The surface that the binder covers consists of a short strand and the loops around it, where nonpolar side chains lie among polar residues and exposed backbone. It belongs to a fibronectin type-III domain-containing protein from a Verrucomicrobiales bacterium, and the binder is an 88-residue minibinder.

The target sequence is MASTLATSSCRGVAILGDPFLREHRLAPTPFLIQSKIGIQLKLTWGHVPAATGGYRIYRANSATSQVWTPIQDMSPGTTEWIVTTLESLGGVNAFMIKSRELKTTGAGSYHNLSVGTISNEMSYP

The starting design is DEMRLILIETFGISEDEADELVARIREVLRVVAPIMAENSDVKKVRTTQYLDDGSTLYVTLTKNDDGTYTVSFRDDNGNYAAVIVTVQ

Backbone model:
């Protein structure tokens, strides 16, 4: 598992090993879980104190996808989200979450994003 | 404990960093174990750890049939180890 997602792209991959990101690295969430609550889908993740800009959540059709679609921004301090916006859950779904922080430099302000943390996969009818 | 020894001996991690990693991994397990127990479809949770030297430690928490959990470790150098634990 770990060697196919994070490790198969490890050396030389800017997403995981960018030297610039290492100098200013924002901690990623320690986990992301996709689970069911009755008929609803719930995402749960670990708190990141440094995520002063909250979190950005993405979706894909597999945990190994190279294409991730942003679907939701969450406030700082949140650790869960009951997903209410996905209309086509059929098939395999995986999610990814990145921590956000607001960075202020002499050139202005921008949101810095952590590396992504990928959930388990779940199949829906 | 056994997890600490694995981190030091198999992965060459310092004693201080190993203590921090054990604490983080056990906290993740404490939070995720109830979720995995209530959701039979959630059998594994990844908690990838980024080490002080910039390298990556791939950690997976797997729910076993007997209610224990397997913590498995893998890095980019081909090292691997696993240990069975219980939630505190």
């Amino acid at each position: 598992m770990a060697s196919t997602l994070a490790t198969s792209s490890c050396r030389g991959v800017a997403i995981l090993g960018d030297p610039f990101l290492r100098e200013h690295r924002l901690a990623p969430t320690p986990f992301l879980i996709q689970s069911k609550i009755g008929i609803q889908l719930k995402l749960t993740w670990g708190h990141v104190p440094a995520a002063t800009g909250g979190y950005r959540i993405y979706r894909a059709n597999s945990a190994t996808s190279q294409v991730w679609t942003p679907i939701q921004d969450m406030s700082p301090g949140t650790t869960e989200w009951i997903v209410t916006t996905l209309e086509s859950l059929g098939g395999v779904n995986a999610f990814m979450i990145k921590s956000r922080e607001l960075k202020t430099t002499g050139a202005g302000s921008y949101h810095n994003l952590s590396v992504g943390t990928i959930s388990n996969e779940m199949s829906y009818p | 404990d056994e997890m600490r020894l694995i981190l030091i001996e198999t992965f060459g991690i310092s004693e201080d960093e190993a203590d921090e990693l054990v604490a983080r991994i056990r906290e993740v397990l404490r939070v995720v174990a109830p979720i995995m127990a209530e959701n039979s479809d959630v059998k594994k949770v990844r908690t990838t750890q980024y080490l002080d030297d910039g390298s990556t430690l791939y950690v997976t928490l797997t729910k076993n049939d007997d209610g224990t959990y397997t913590v498995s470790f893998r890095d980019d150098n081909g090292n691997y180890a696993a240990v069975i634990v219980t939630v505190q």

All structures here, and all judgements of whether binding rises, falls or holds, are computed rather than measured.

At the start, the binder's second helix lays Val28, Val31, Val32 and Ile35 across a patch formed by the target's Pro30, Phe31, Ile33 and Thr44. In the following loop, Asn39, Asp41 and Val42 meet target Ser35, Met122 and Ile33, respectively. Along the binder's first strand, Val45 touches target Ile33, Arg46 and Thr47 form hydrogen bonds to the target's backbone, and Tyr50 rests on target Pro28 and Val115. Each candidate is made from the running best, initially this design, and compared with it.

The first candidate is Ser40→Pro + Thr56→Ile. Neither the loop serine nor the threonine, in the second strand, has a lasting contact with the target. If we introduce the pair, what the model predicts is tighter binding. Pro40 stays clear of the target, while Ile56 reaches target Val115; the binder also shifts, and its Ile35 leaves target Thr44. A new nonpolar contact and a stiffer loop are both plausible explanations, and they cannot be separated here. Both mutations are carried forward.

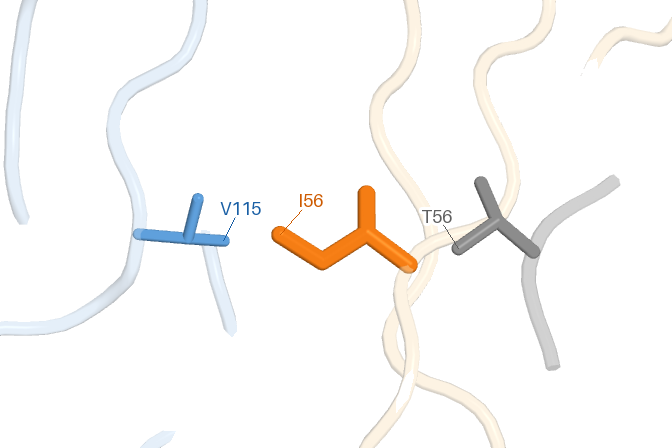
Thr56→Ile beside target Val115, with the old side chain in gray, the new one in orange and the target residue in blue. Dashes in these pictures mark polar contacts in a single prediction; the description keeps to bonds found in a majority of the models.

Val42→Ile enlarges a loop residue that rests on target Ile33. By the model's reckoning, this variant is a much weaker binder than the running best. Ile42 touches target Ser35 as well as Ile33, binder Ile35 regains target Thr44, and binder Asn39 bonds to the backbone of target Lys36. However, binder Arg46 loses its hydrogen bond to the backbone of target Ser119. The added bulk may unsettle the fit at a cost that the new contacts do not repay.

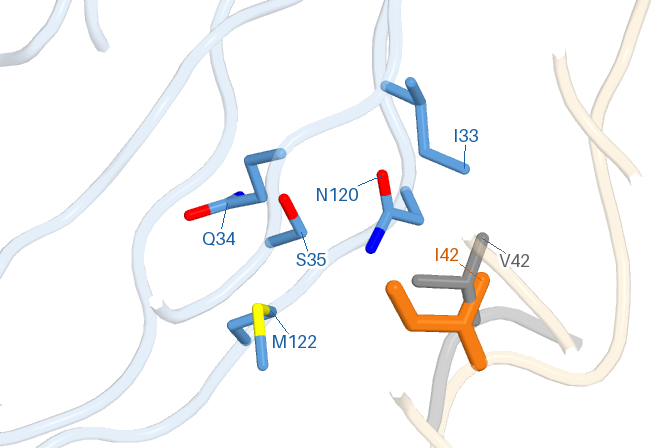
Val42→Ile among target Ile33, Gln34, Ser35, Asn120 and Met122.

Val32→Ile + Gly54→Trp alters a helix residue lying against target Phe31 and Ile33, and a second-strand glycine that grazes target Arg25. Placed in the running best, the pair shifts predicted binding unfavorably. Ile32 keeps the same partners, and Trp54 lies against target Arg22 and Arg25. Crowding at the helix or the loss of glycine's backbone freedom could be responsible.

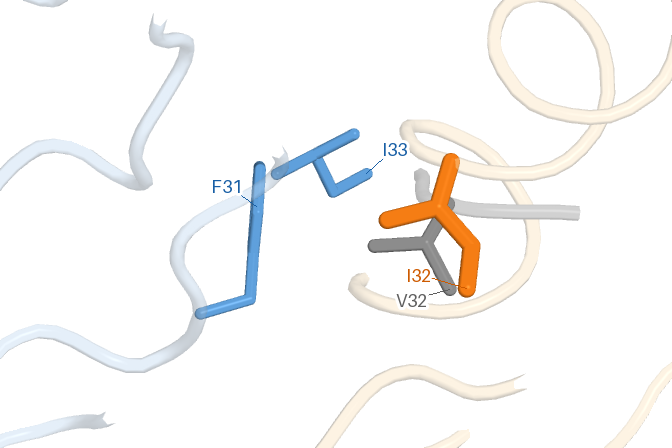
Val32→Ile beside target Phe31 and Ile33.

Gln49→Phe changes a first-strand residue with no stable partner on the target. With this mutation, we can expect looser binding. The phenylalanine finds no partner either, and binder Val28 loses touch with target Phe31, which suggests an indirect effect on how the helix sits.

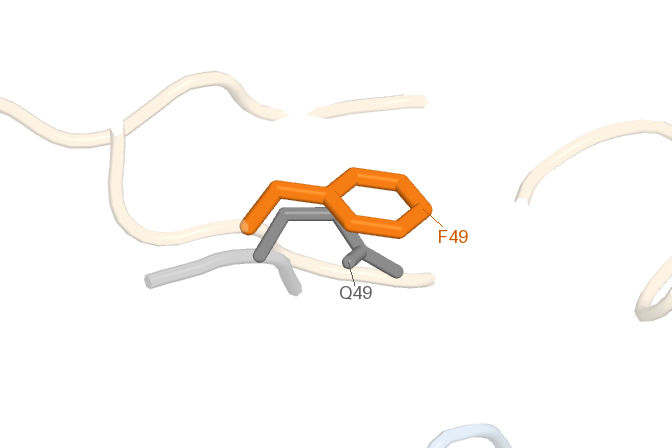
Gln49→Phe, with no target residue near enough to draw.

Lys44→Arg keeps the positive charge of a first-strand residue that only brushes target Asn120. The model rates the variant a weaker binder than the running best. Arginine makes the same marginal contact, so the contacts do not explain the result.

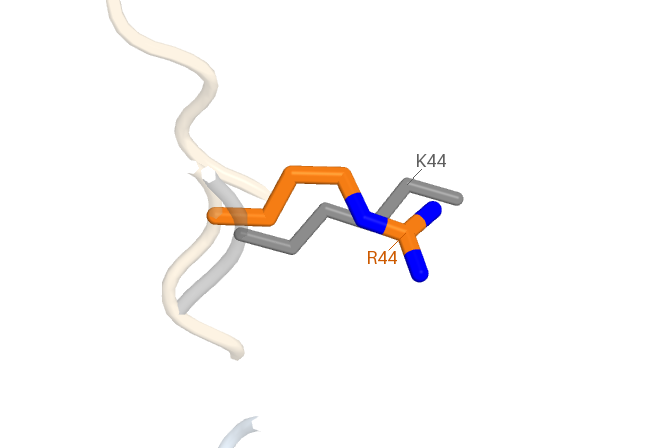
Lys44→Arg, with no target residue within drawing distance.

Thr47→Tyr + Tyr50→Arg replaces the threonine bonded to the backbone of target Pro30 and the tyrosine that now lies against target Arg25, Pro28 and Val115. Together they shift computed binding sharply for the worse. The binder can no longer be placed reliably, so no new contacts can be described. Tyrosine may be too large for the threonine's site, or arginine may be repelled by target Arg25.

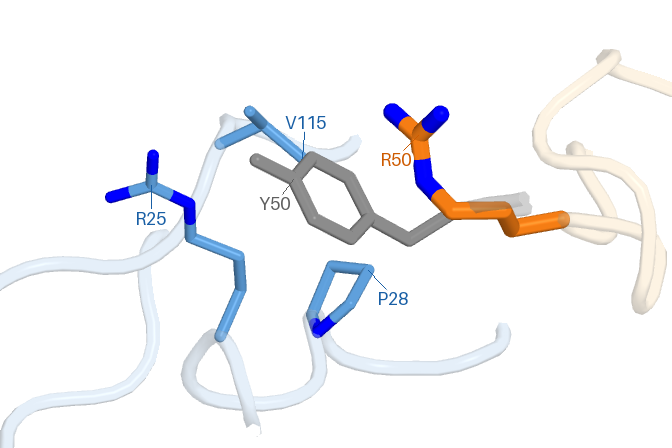
Tyr50→Arg with target Arg25, Pro28 and Val115.

Glu20→Tyr + Asp41→Lys removes acidic side chains from the second helix, where Glu20 has no persistent target contact, and from the loop, where Asp41 now just reaches target Met122. If we introduce both, the prediction is far looser binding. Neither new residue engages the target, and the binder moves: Ile35 meets target Thr44 and Asn39 bonds to the backbone of target Lys36, while Arg46 comes off target Ile118. As with Val42→Ile, these gains accompany a loss at Arg46, which may matter more.

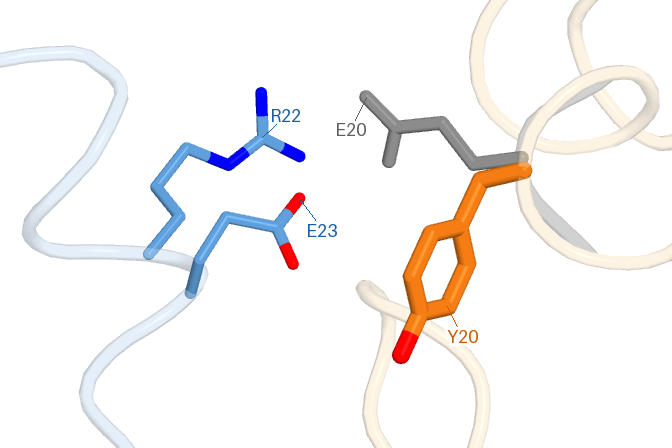
Glu20→Tyr near target Arg22 and Glu23.

Glu20→Gln, on its own, puts a neutral amide at the same unengaged helix position. By the model's reckoning, the variant binds about as well as the running best. Glutamine also makes no lasting contact, so the charge here seems to matter little. The mutation is not kept.

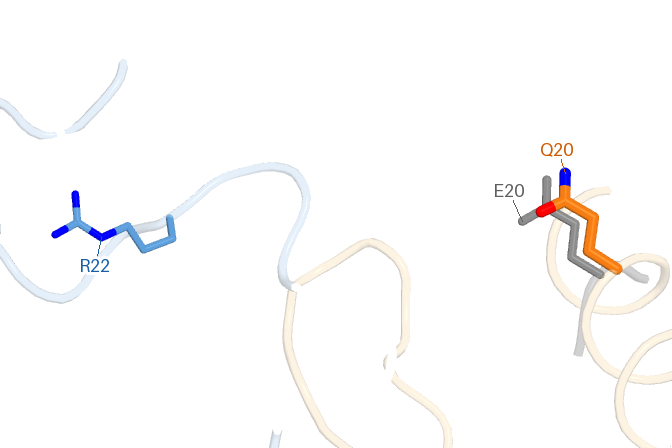
Glu20→Gln near target Arg22.

Asn39→Leu changes the loop residue that leans on target Ser35. Placed in the running best, it favorably shifts predicted binding. Leucine has the same partner, so the gain probably lies in the character of the contact: a nonpolar side chain of similar size can be buried without the cost of stripping water from an amide. Leu39 joins Pro40 and Ile56 in the running best.

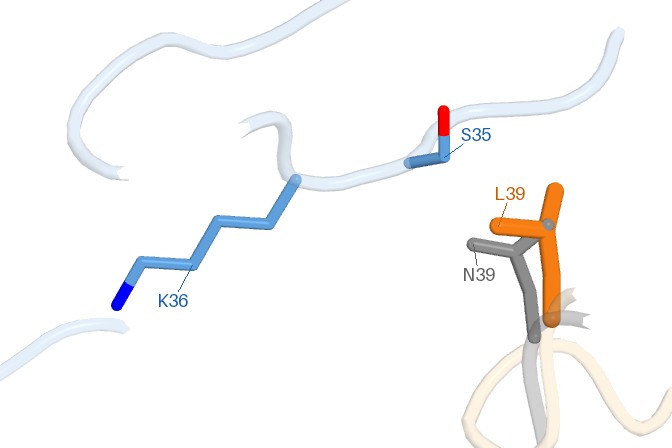
Asn39→Leu beside target Ser35 and Lys36.

Thr47→Ala + Asp76→Glu shortens the residue bonded to the backbone of target Pro30 and lengthens a loop residue with no regular target contact. When both are introduced, modelled binding is much looser. Ala47 only grazes Pro30. Target Val115 also loses its packing with binder Thr48 and its backbone hydrogen bond with binder Tyr50, both present in the running best. The missing hydroxyl is a plausible cause, although this pair alone cannot establish it.

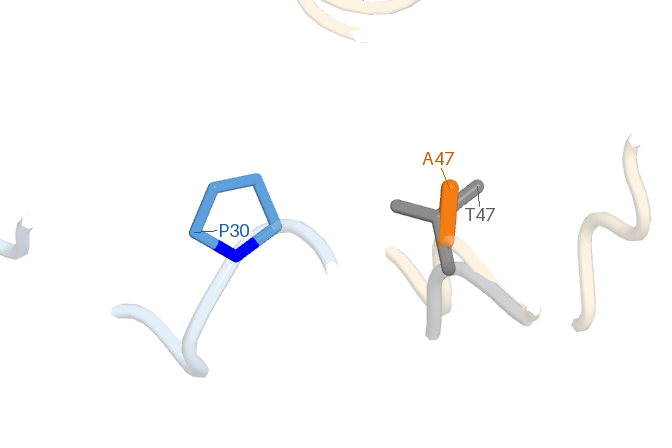
Thr47→Ala beside target Pro30.

Thr47→Gly removes that side chain from beside the Pro30 backbone altogether, with no other mutation. The model makes this variant a far weaker binder. Gly47 skims target Pro30, Phe31 and Thr117 without the hydrogen bond. Binder Val28 gains target Pro30, while binder Thr48 trades target Val115 for contact with Pro28 and a hydrogen bond to Thr117. Glycine may also loosen the strand, but all the replacements at position 47 are consistent with a need for a small side chain that can bond to the target's backbone.

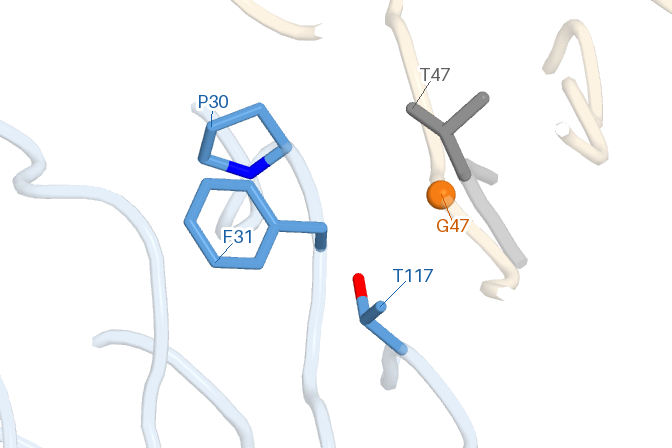
Thr47→Gly with target Pro30, Phe31 and Thr117.

Arg46→Gln replaces the arginine that lies along target Ile118 and bonds to the backbone of target Ser119. The mutation moves computed binding in the unfavorable direction. Glutamine bonds to the backbone of Ile118 instead and preserves neither original interaction. It probably lacks the reach to pack and bond as arginine does.

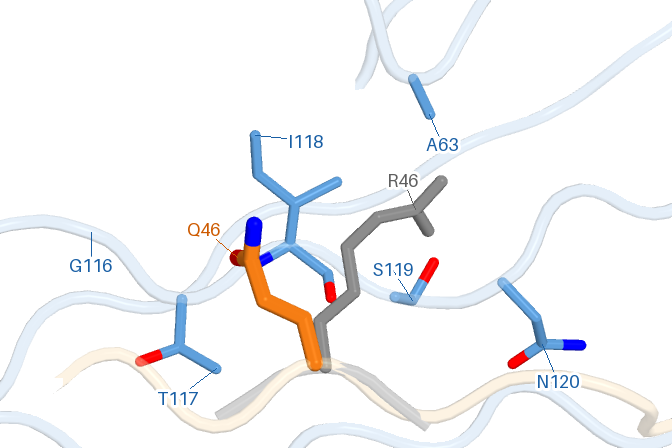
Arg46→Gln with target Ala63 and the stretch from Gly116 to Asn120.

Arg46→Glu reverses the charge of the same partner of target Ile118 and Ser119. If we introduce it, what we can expect is much looser binding. Like glutamine, glutamate bonds to the Ile118 backbone. The backbone of binder Gly54 gains a hydrogen bond to target Arg25, but binder Thr48 leaves target Val115. Since glutamate and glutamine are similar in size, the larger penalty suggests that negative charge is unwelcome here, perhaps because of nearby backbone carbonyls.

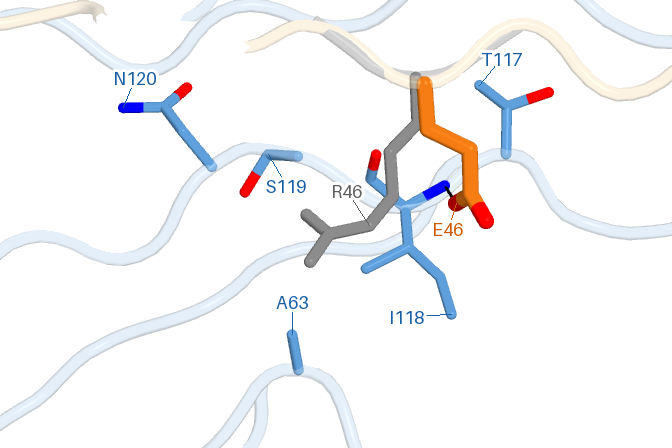
Arg46→Glu with target Ala63 and the stretch from Thr117 to Asn120.

Val42→Ile returns, now in the presence of Leu39, with the valine still resting on target Ile33. By the model's reckoning, the variant is a weaker binder than the running best. Ile42 touches target Ile33 and Asn120, while Leu39 loses target Ser35. In both backgrounds an interaction elsewhere gives way, suggesting that valine already fills the available space.

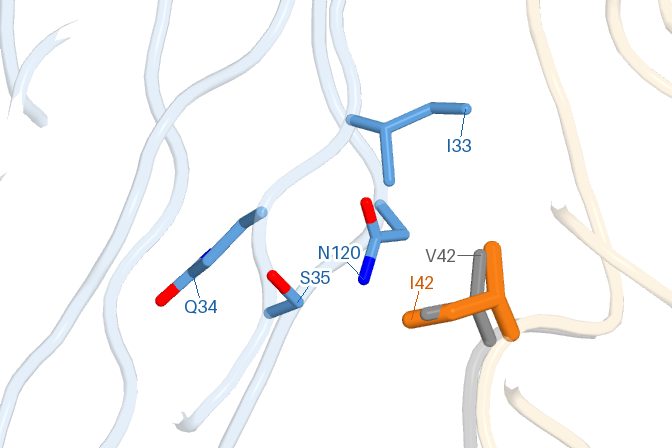
Val42→Ile among target Ile33, Gln34, Ser35 and Asn120.

Thr48→Ala trims a first-strand residue that sits against target Val115. Placed in the running best, it shifts predicted binding strongly downward. Alanine makes only glancing contact with target Pro28, Val115 and Gly116. Threonine's branched side chain probably both fills the space against Val115 and favors the strand conformation.

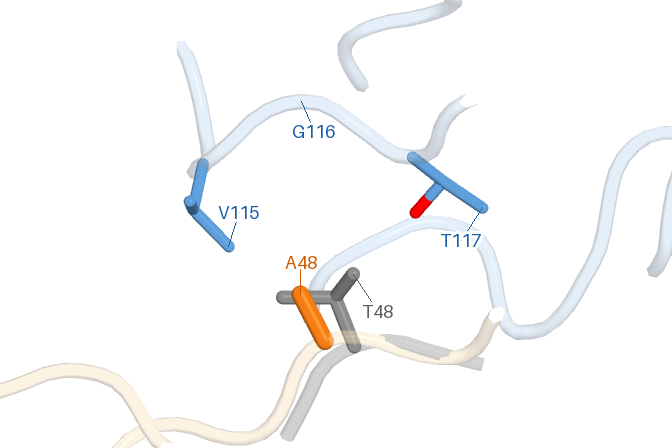
Thr48→Ala beside target Val115, Gly116 and Thr117.

Asn77→Asp adds a negative charge at a loop position with no sustained target contact. If we introduce it, modelled binding holds about steady. Aspartate likewise stays off the target, which probably accounts for the tolerance, and the running best is unchanged.

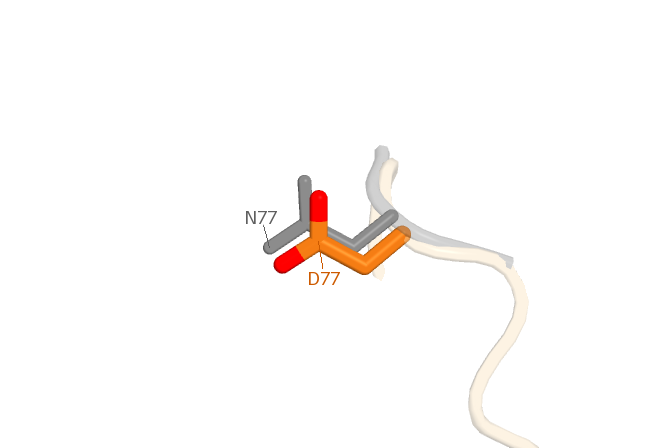
Asn77→Asp, with no target residue close enough to appear.

Asp41→Glu + Thr48→Ala lengthens the loop residue that brushes target Met122 and again trims the threonine against target Val115. The model judges this variant a weaker binder than the running best. Glu41 lightly touches target Ser35, Lys36 and Met122, Ala48 again only skims its neighbors, and binder Val28 loses target Phe31. Thr48→Ala is the likely cause, given its effect alone. The decline is milder this time, for reasons the contacts leave unclear.

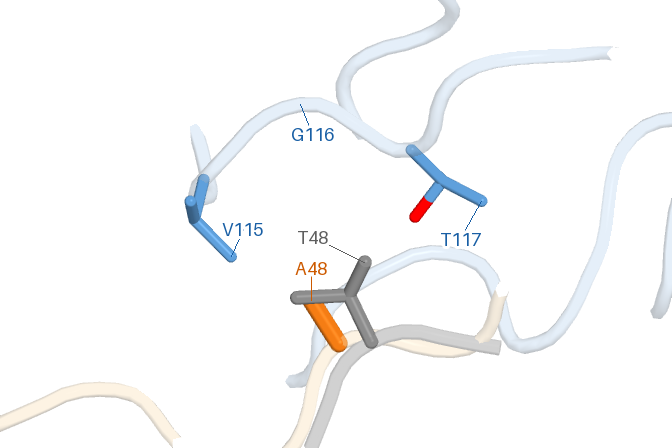
Thr48→Ala in the paired variant, with target Val115, Gly116 and Thr117.

Asp41→Glu + Asp76→Glu lengthens two loop aspartates, the first at the edge of target Met122 and the second without a settled contact. The pair leaves predicted binding about where it was. Glu41 now rests against Met122, and Glu76 remains unengaged, so closer contact at this edge appears to add little. The result also supports Thr47→Ala as the damaging member of its earlier pairing with Asp76→Glu. Neither mutation is retained.

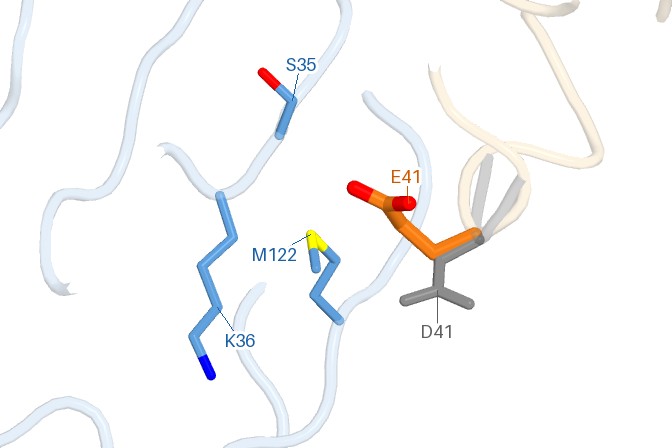
Asp41→Glu with target Ser35, Lys36 and Met122, the old binder laid onto the new pose.

The best design overall carries Asn39→Leu + Ser40→Pro + Thr56→Ile. It is predicted to bind far better than the starting design, and its interface is modelled with confidence.

Its sequence is DEMRLILIETFGISEDEADELVARIREVLRVVAPIMAELPDVKKVRTTQYLDDGSILYVTLTKNDDGTYTVSFRDDNGNYAAVIVTVQ

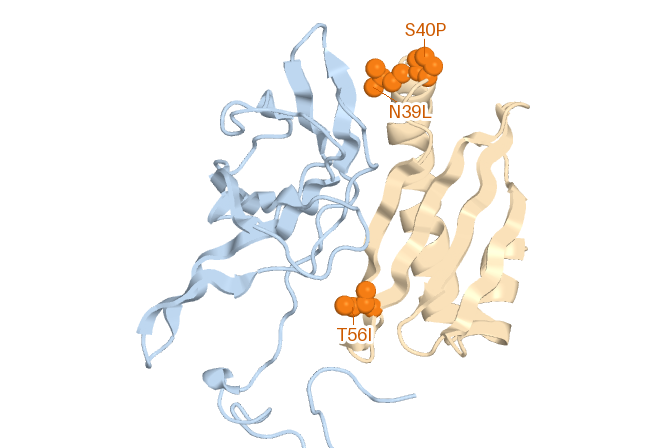
The whole final complex, with the target in pale blue, the binder in pale orange and the side chains that differ from the start as orange spheres.

The predictions favor a binder that covers the target's Phe31 and Ile33 with aliphatic side chains, here Val28, Val31, Val32, Ile35, Val42 and Val45, and sets leucine rather than asparagine at position 39 against target Ser35. Along the binder's first strand the preferences are specific. Position 46 suits a long, positive arginine that spans target Ile118 and the Ser119 backbone, and position 47 a small hydroxyl-bearing residue for the Pro30 backbone. Binder Thr48, Tyr50 and Ile56 gather around target Val115, although the benefit of Ile56 is known only together with Pro40.

The predictions disfavor shortening Arg46 or reversing its charge, trimming Thr47 or Thr48, and enlarging Val42. Lys44→Arg, Gln49→Phe and Val32→Ile + Gly54→Trp are also best avoided, whereas conservative mutations at positions 20, 41, 76 and 77 appear to make little difference. On this surface, modelled binding is better served by preserving the first strand's packing and its hydrogen bonds to the target's backbone than by adding contacts at their expense.